The starting design is an 87-residue minibinder that lays its N-terminal loop along a strand of the UPF0102 protein Ssed_4252, a bacterial target, and sets its helices against the adjoining surface. Every structure and outcome described here is computed, not measured.

Target: MMDNNEPISAEHGQAGENLAMNYLLEQGLTFIERNVRFKFGEIDLVMKNGKEWIFVEVKYRSKSQYGGAINALSSGQIKRLRRAAEHYMQLNNIDAICRFDLIAVDAGQIQWLPNAF

Starting design: MKRRFRFASDMTFEEQLEYYLAAGERARTAALVFLAHQVVAHRYPDNPELVRLAEEALALFEEPTDDPAEHLARLKRQARRIIRRIQ

Folding the sequences together gives this model.
């Protein structure tokens, strides 16, 4: 028997977002919603920690192609994420501190960078 | 009253520090530890003592624990050690 039952890689799509969400739930965050899309930007995960709102970007990495997860975000991506978060907060009448967390997923491994930008 | 959301990253370093230092729970302590590490990496990369302290804080964060309250207190103390040295 040469093949083992290995976990499916969480590097892409829904599987990666599910892994990231489950990881953050284990860290004590509460899930609010996912895949929030506006014309001008999108948010992968919306989470809470107490009264703090946390907008999560999930990035998929090839093992040797990136320096650090934070270097994978362009200023344009950051601007779009901030704009989407601003709109989300306004639509939902949220008056709170909010932050952006980055989750890097690489071959089923999670790197969590809280308050990354 | 004009009450608005506020992004943590738009706050000054002092404001973020005060906000996260007040936290008594793991997710905000995680943010504090990583904030301290980021400041050291960006502003003090050539200070080996600060780099060591910052790396030790991340290592402590990753340690398994059977006493979460004590582990959290240790994390906060380590973060404070770094923060005092960079202010």
């Amino acid at each position: 028997m040469m093949d083992n039952n290995e976990p499916i890689s969480a590097e892409h799509g829904q599987a990666g977002e599910n892994l990231a969400m489950n990881y953050l739930l284990e860290q004590g965050l509460t899930f609010i919603e996912r895949n929030v899309r506006f014309k001008f930007g999108e948010i992968d995960l919306v989470m809470k920690n107490g009264k703090e709102w946390i907008f999560v970007e999930v990035k998929y990495r090839s093992k040797s192609q990136y320096g650090g997860a934070i270097n994978a975000l362009s200023s344009g991506q950051i601007k779009r994420l901030r704009r989407a978060a601003e709109h989300y907060m306004q639509l939902n009448n949220i008056d709170a501190i909010c932050r952006f967390d980055l989750i890097a997923v690489d071959a089923g491994q999670i790197q969590w960078l809280p308050n990354a930008f | 009253m004009k009450r608005r959301f506020r992004f943590a990253s738009d706050m000054t370093f002092e404001e973020q520090l005060e906000y996260y230092l007040a936290a008594g729970e793991r997710a905000r302590t995680a943010a504090l530890v990583f904030l301290a590490h980021q400041v050291v990496a960006h502003r003090y990369p050539d200070n080996p003592e600060l780099v060591r302290l910052a790396e030790e804080a991340l290592a402590l964060f990753e340690e398994p624990t059977d006493d979460p309250a004590e582990h959290l207190a240790r994390l906060k103390r380590q973060a404070r050690r770094i923060i005092r040295r960079i202010q």

In the binder's loop, Arg6 and Ala8 make backbone hydrogen bonds to the target's Cys98, Phe7 packs against Ala85, Phe100 and their neighbors, and Asp10 pairs with Arg82. The binder's first two helices meet target residues Asn49, Glu52 and Trp112 through Asn115. Each trial mutates the parent sequence, the best design so far.

The first trial, L35T with Q38K, is predicted to be strongly favorable for binding, and becomes the parent sequence. On the binder's second helix, Leu35 and Gln38 only graze the target's Asn115. Thr35 now hydrogen-bonds to that residue and Lys38 to its backbone, so the pair probably turns a loose contact into a specific polar one.

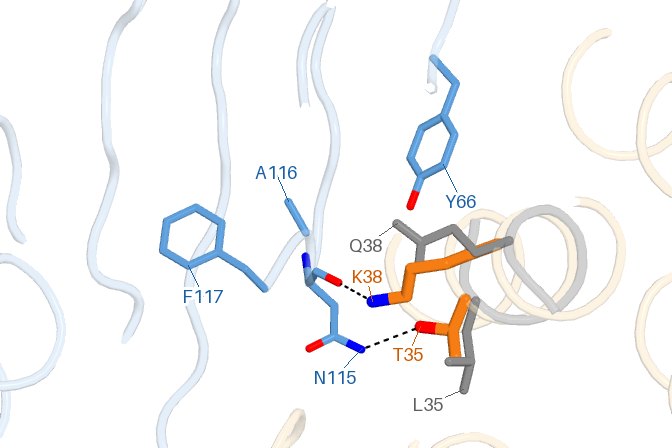
L35T and Q38K beside target Asn115 and Ala116, with old side chains gray, new ones orange and target residues blue. These views use one predicted model apiece and draw its polar contacts as dashes; some don't hold up in repeat predictions, and the text doesn't count them.

The modeled complex suggests that F7M with F34L greatly loosens binding. Met7 loses the ring's contacts with target Phe55, Ala85 and Met89, while Leu34 still rests on Leu113 and Pro114 and adds Tyr66. A flexible methionine may fill the loop's pocket less well than phenylalanine.

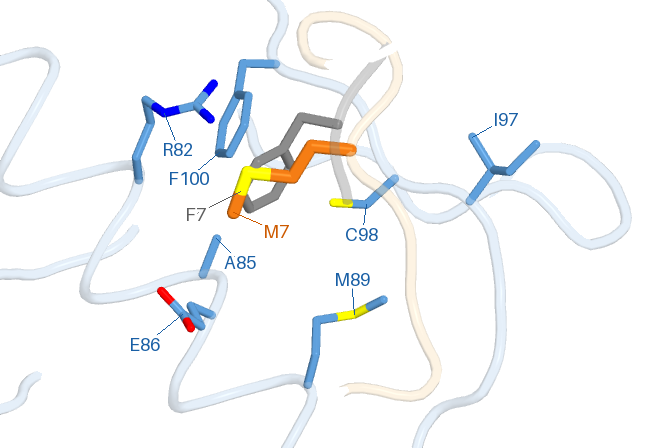
F7M among target Arg82, Ala85, Met89 and Phe100.

For R26P with F34V, the computed result is weaker binding. Val34 keeps its hold on the target's Leu113 and Pro114. Pro26, at the start of the second helix, gives up arginine's hydrogen bond to target Gln27 and makes no lasting contact in its place.

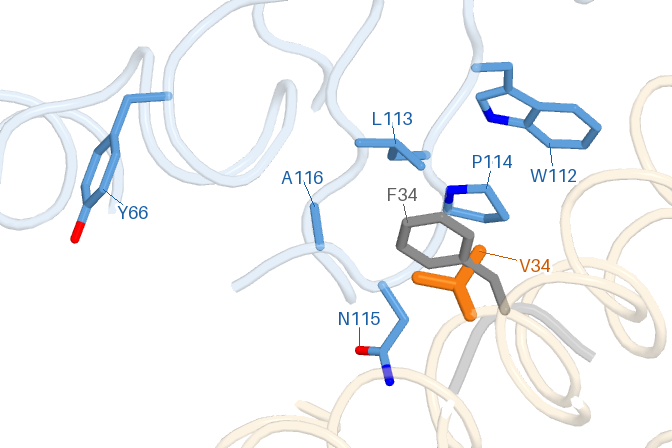
F34V near target Leu113 and Pro114.

Pairing F34V with K76R is predicted to be roughly neutral, and the parent stays. Binder position 76 lies clear of the target with either side chain, and Val34 again covers Leu113 and Pro114. Valine therefore seems sufficient here, which points to proline as the previous trial's liability.

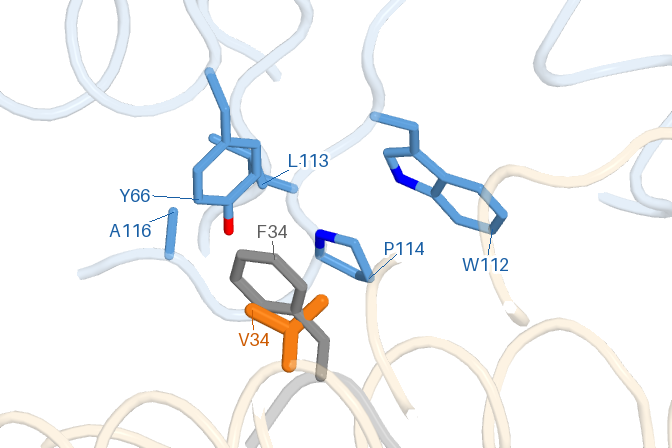
F34V against target Trp112, Leu113 and Pro114.

Modeling suggests that F7W, R26Y and R28Y together loosen binding. Trp7 adds a hydrogen bond to target Glu86 but leaves Met89, and Tyr26 only brushes Gln27. Tyr28 bonds to the backbone of Asn49 but cannot keep arginine's salt bridge with Glu52. The new contacts apparently fail to repay those lost.

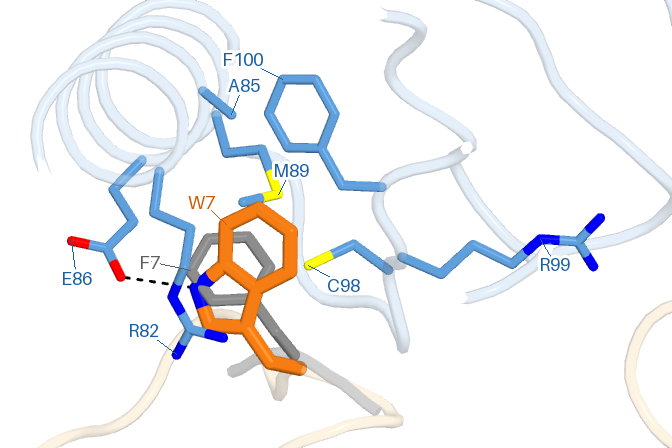
F7W among target Arg82, Glu86, Arg99 and Phe100.

Tighter binding is computed for A8V with A27S, and both are carried forward. Val8 preserves the loop's backbone bond to target Cys98 and adds packing on Arg99. Ser27, in the second helix, stays against Asn49 and hydrogen-bonds to the same arginine. Engaging both its aliphatic stem and its polar end plausibly explains the gain.

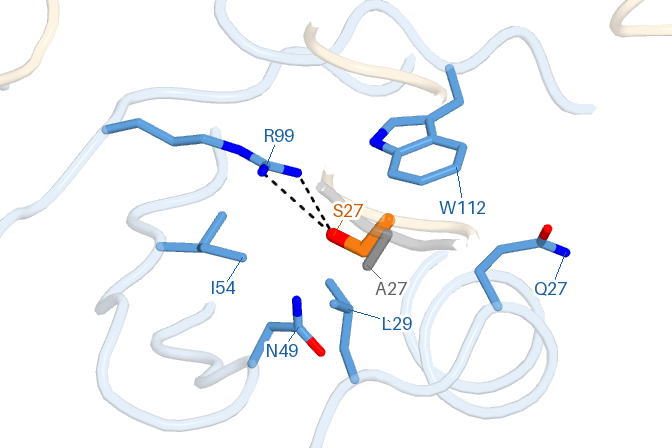
A27S near target Asn49, Arg99 and Trp112.

The predicted effect of R26T with K38M is strongly unfavorable. Thr26 falls short of bonding to the target's Gln27. Met38 finds Ile70 but, having no side-chain donor, abandons the backbone of Asn115. Either lost hydrogen bond could contribute.

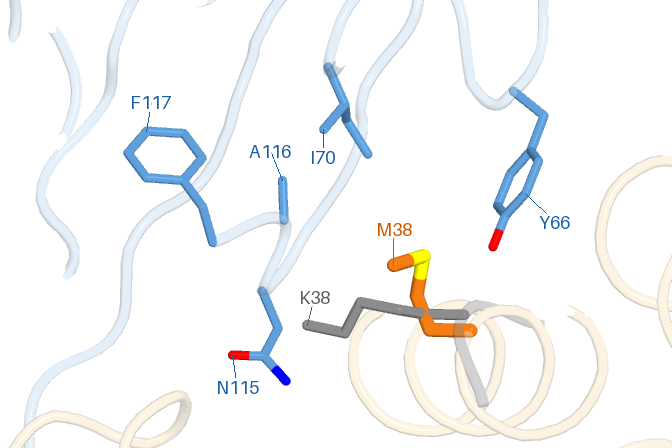
K38M near target Ile70 and Asn115.

The model suggests that Y19M with E25F loosens binding severely. In the parent, Tyr19 of the first helix lies on target Glu52 and Ile97, and Glu25 of the following loop hydrogen-bonds to Asn49. The variant cannot be placed reliably on the target, so its contacts offer no explanation.

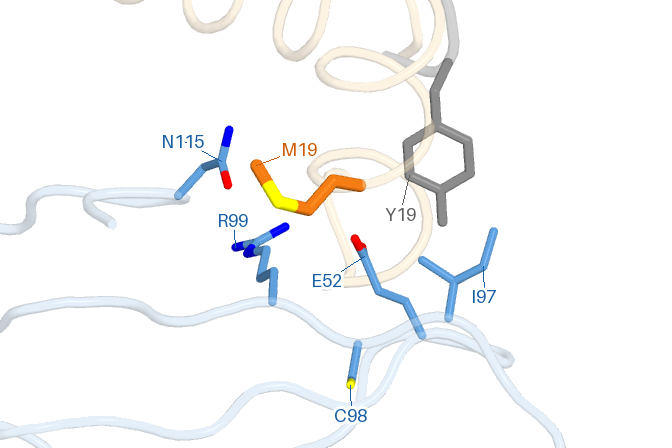
Y19M, with the variant overlaid on the parent's pose, near target Glu52 and Ile97.

Computed binding is essentially unaltered by R4K, F5R and F61L, which are not kept. Lys4 leaves target Asp95, Arg5 surrenders the ring's packing on Glu86, Met89 and Gln90, and Leu61 scarcely reaches Trp112. The binder's Arg26 also lets go of Gln27. These contacts may be dispensable, or offset as binder Phe7 and Val8 pack more extensively.

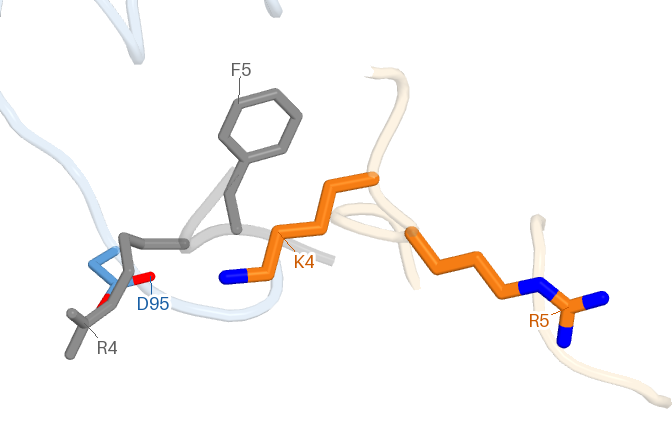
R4K and F5R near target Asp95, with the old binder overlaid on the new pose.

Combining R4K with R26E is predicted to be unfavorable. Lys4 only skims the target around Asp95, and Glu26 loses Gln27. Since the previous trial tolerates similar losses, the cause may lie in the charge reversal or in its neighbors: binder Glu25 and Ser27 lose their hydrogen bonds to Asn49 and Arg99, respectively.

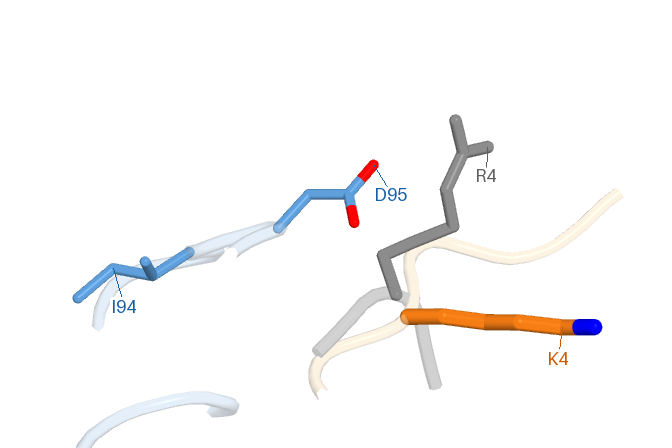
R4K beside target Ile94 and Asp95.

The modeled complex suggests that S27Y with F34V binds far more loosely than the parent sequence. Val34 packs as before. Tyr27 spreads over target Leu29, Asn49 and Trp112 but forfeits the hydrogen bond to Arg99. With valine already tolerated, the likely problem is a bulky ring in a site suited to serine.

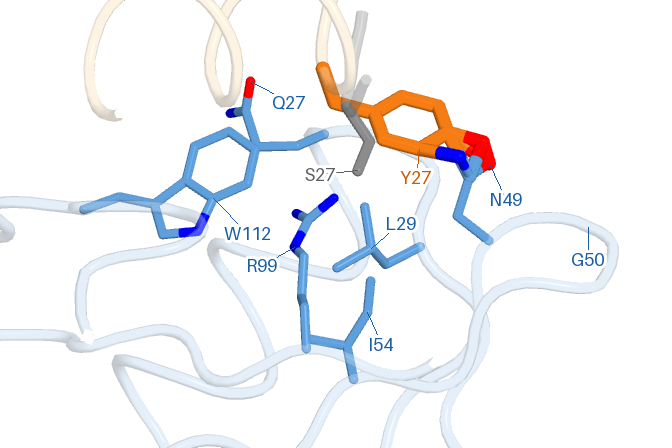
S27Y among target Leu29, Asn49, Arg99 and Trp112.

For Q16R with K38R, computation gives much weaker binding. Arg38 retains lysine's bond to the backbone of target Asn115, whereas Arg16, on the first helix, loses glutamine's hydrogen bond to that residue. The compact amide may be the better partner, although the two mutations cannot be separated.

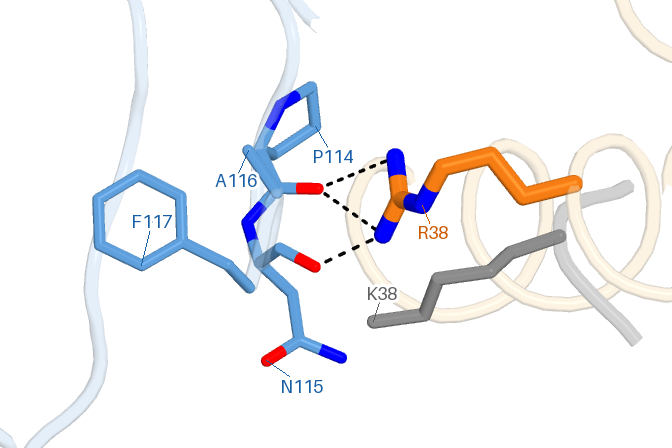
K38R beside target Asn115 and Ala116.

S27G with A30S is predicted to be strongly unfavorable. Gly27 has no side chain to bond with target Arg99 and hardly meets Asn49, while Ser30 puts a hydroxyl where alanine's methyl rests on Trp112. Both residues also favor helices less than those they replace, which may add to the cost.

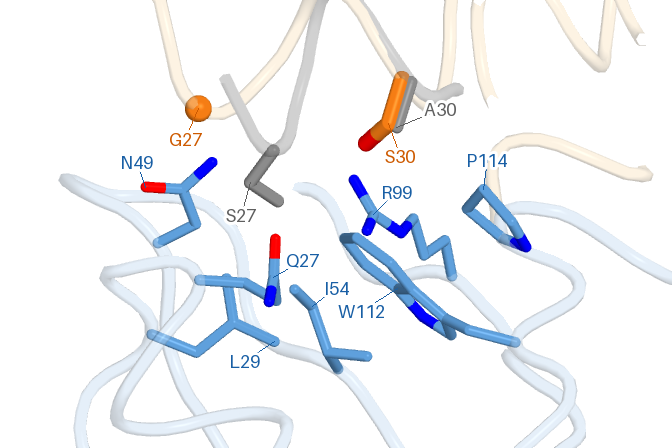
S27G and A30S near target Asn49, Arg99 and Trp112.

Modeling suggests that E25N with A31L loosens binding greatly. Asn25 drops the hydrogen bond to target Asn49. Leu31 presses on Arg99 and Pro114, which alanine only grazes, but binder Ser27 loses Arg99 and Ala30 loses Trp112. The larger side chain may be wedging the helix away.

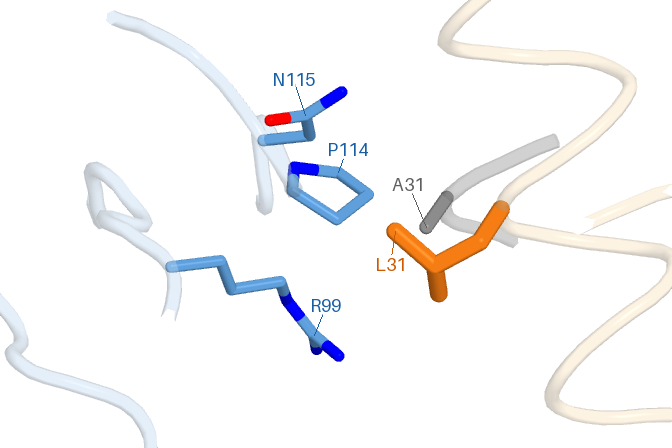
A31L beside target Arg99 and Pro114.

The computed outcome of F34V, F61H and E62L is tighter binding, and all three enter the parent sequence. On the third helix, His61 still packs on target Trp112 and adds a hydrogen bond to its backbone. Leu62 packs on Gln111, where glutamate has no stable contact. Val34 keeps Leu113 and Pro114 and seemed neutral earlier, so the gain probably comes from the third helix.

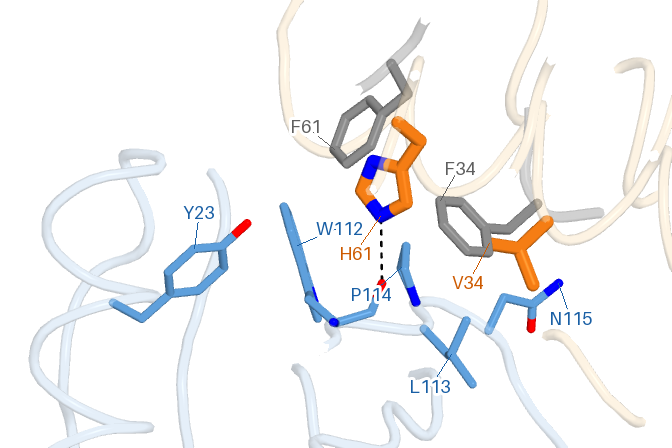
F34V and F61H along target Trp112, Leu113 and Pro114.

R28K with H37Q has a roughly neutral predicted effect and is not retained. Lys28 preserves the salt bridge with target Glu52, suggesting that either positive side chain serves. Neither histidine nor glutamine at binder position 37 engages the target steadily.

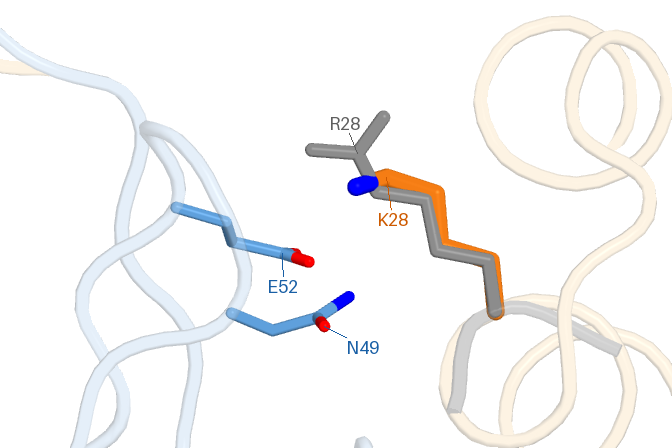
R28K facing target Asn49 and Glu52.

The model suggests that H37A with Y44H leaves binding about the same, so the parent stands. Neither binder position makes a persistent target contact before or after mutation, and the small rearrangements in the N-terminal loop appear to balance out.

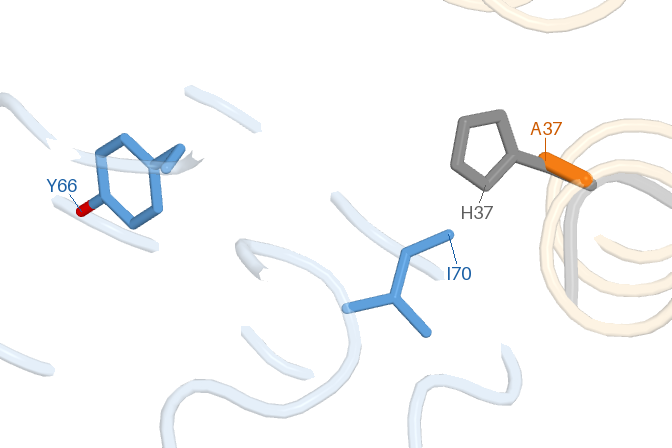
H37A near target Tyr66 and Ile70.

The best design overall carries A8V, A27S, F34V, L35T, Q38K, F61H and E62L. It has a confidently modeled interface and is predicted to bind far better than the start.

Final design: MKRRFRFVSDMTFEEQLEYYLAAGERSRTAALVVTAHKVVAHRYPDNPELVRLAEEALALHLEPTDDPAEHLARLKRQARRIIRRIQ

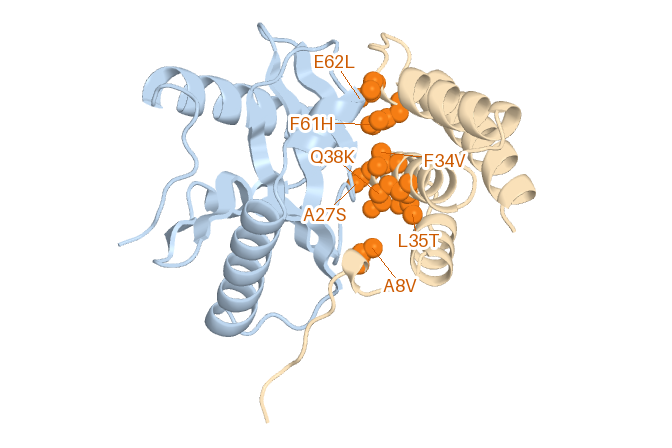
The final complex, with the target pale blue, the binder pale orange and the mutated side chains as orange spheres.

The predictions favor a binder that pairs its loop backbone with the target's Cys98, with phenylalanine at position 7 against Ala85 and Phe100 and valine at 8 against Arg99. Along the second helix they favor small side chains: serine at 27 to bond with Arg99, and alanines at 30 and 31 against Trp112 and Pro114. Valine suffices at 34. Target Asn115 is best served by polar partners, Gln16, Thr35 and Lys38, and Glu52 by a positive charge at 28 with Tyr19 alongside. Glu25 and Arg26 are worth keeping, while His61 and Leu62 extend the interface over target Trp112 and Gln111.

Because the mutations come in groups, individual assignments remain inferences. With that caution, the predictions argue against bulk at 27 or 31, glycine at 27, replacing Phe7 or Arg26, and giving up hydrogen bonds to the target's Asn49, Arg99 or Asn115.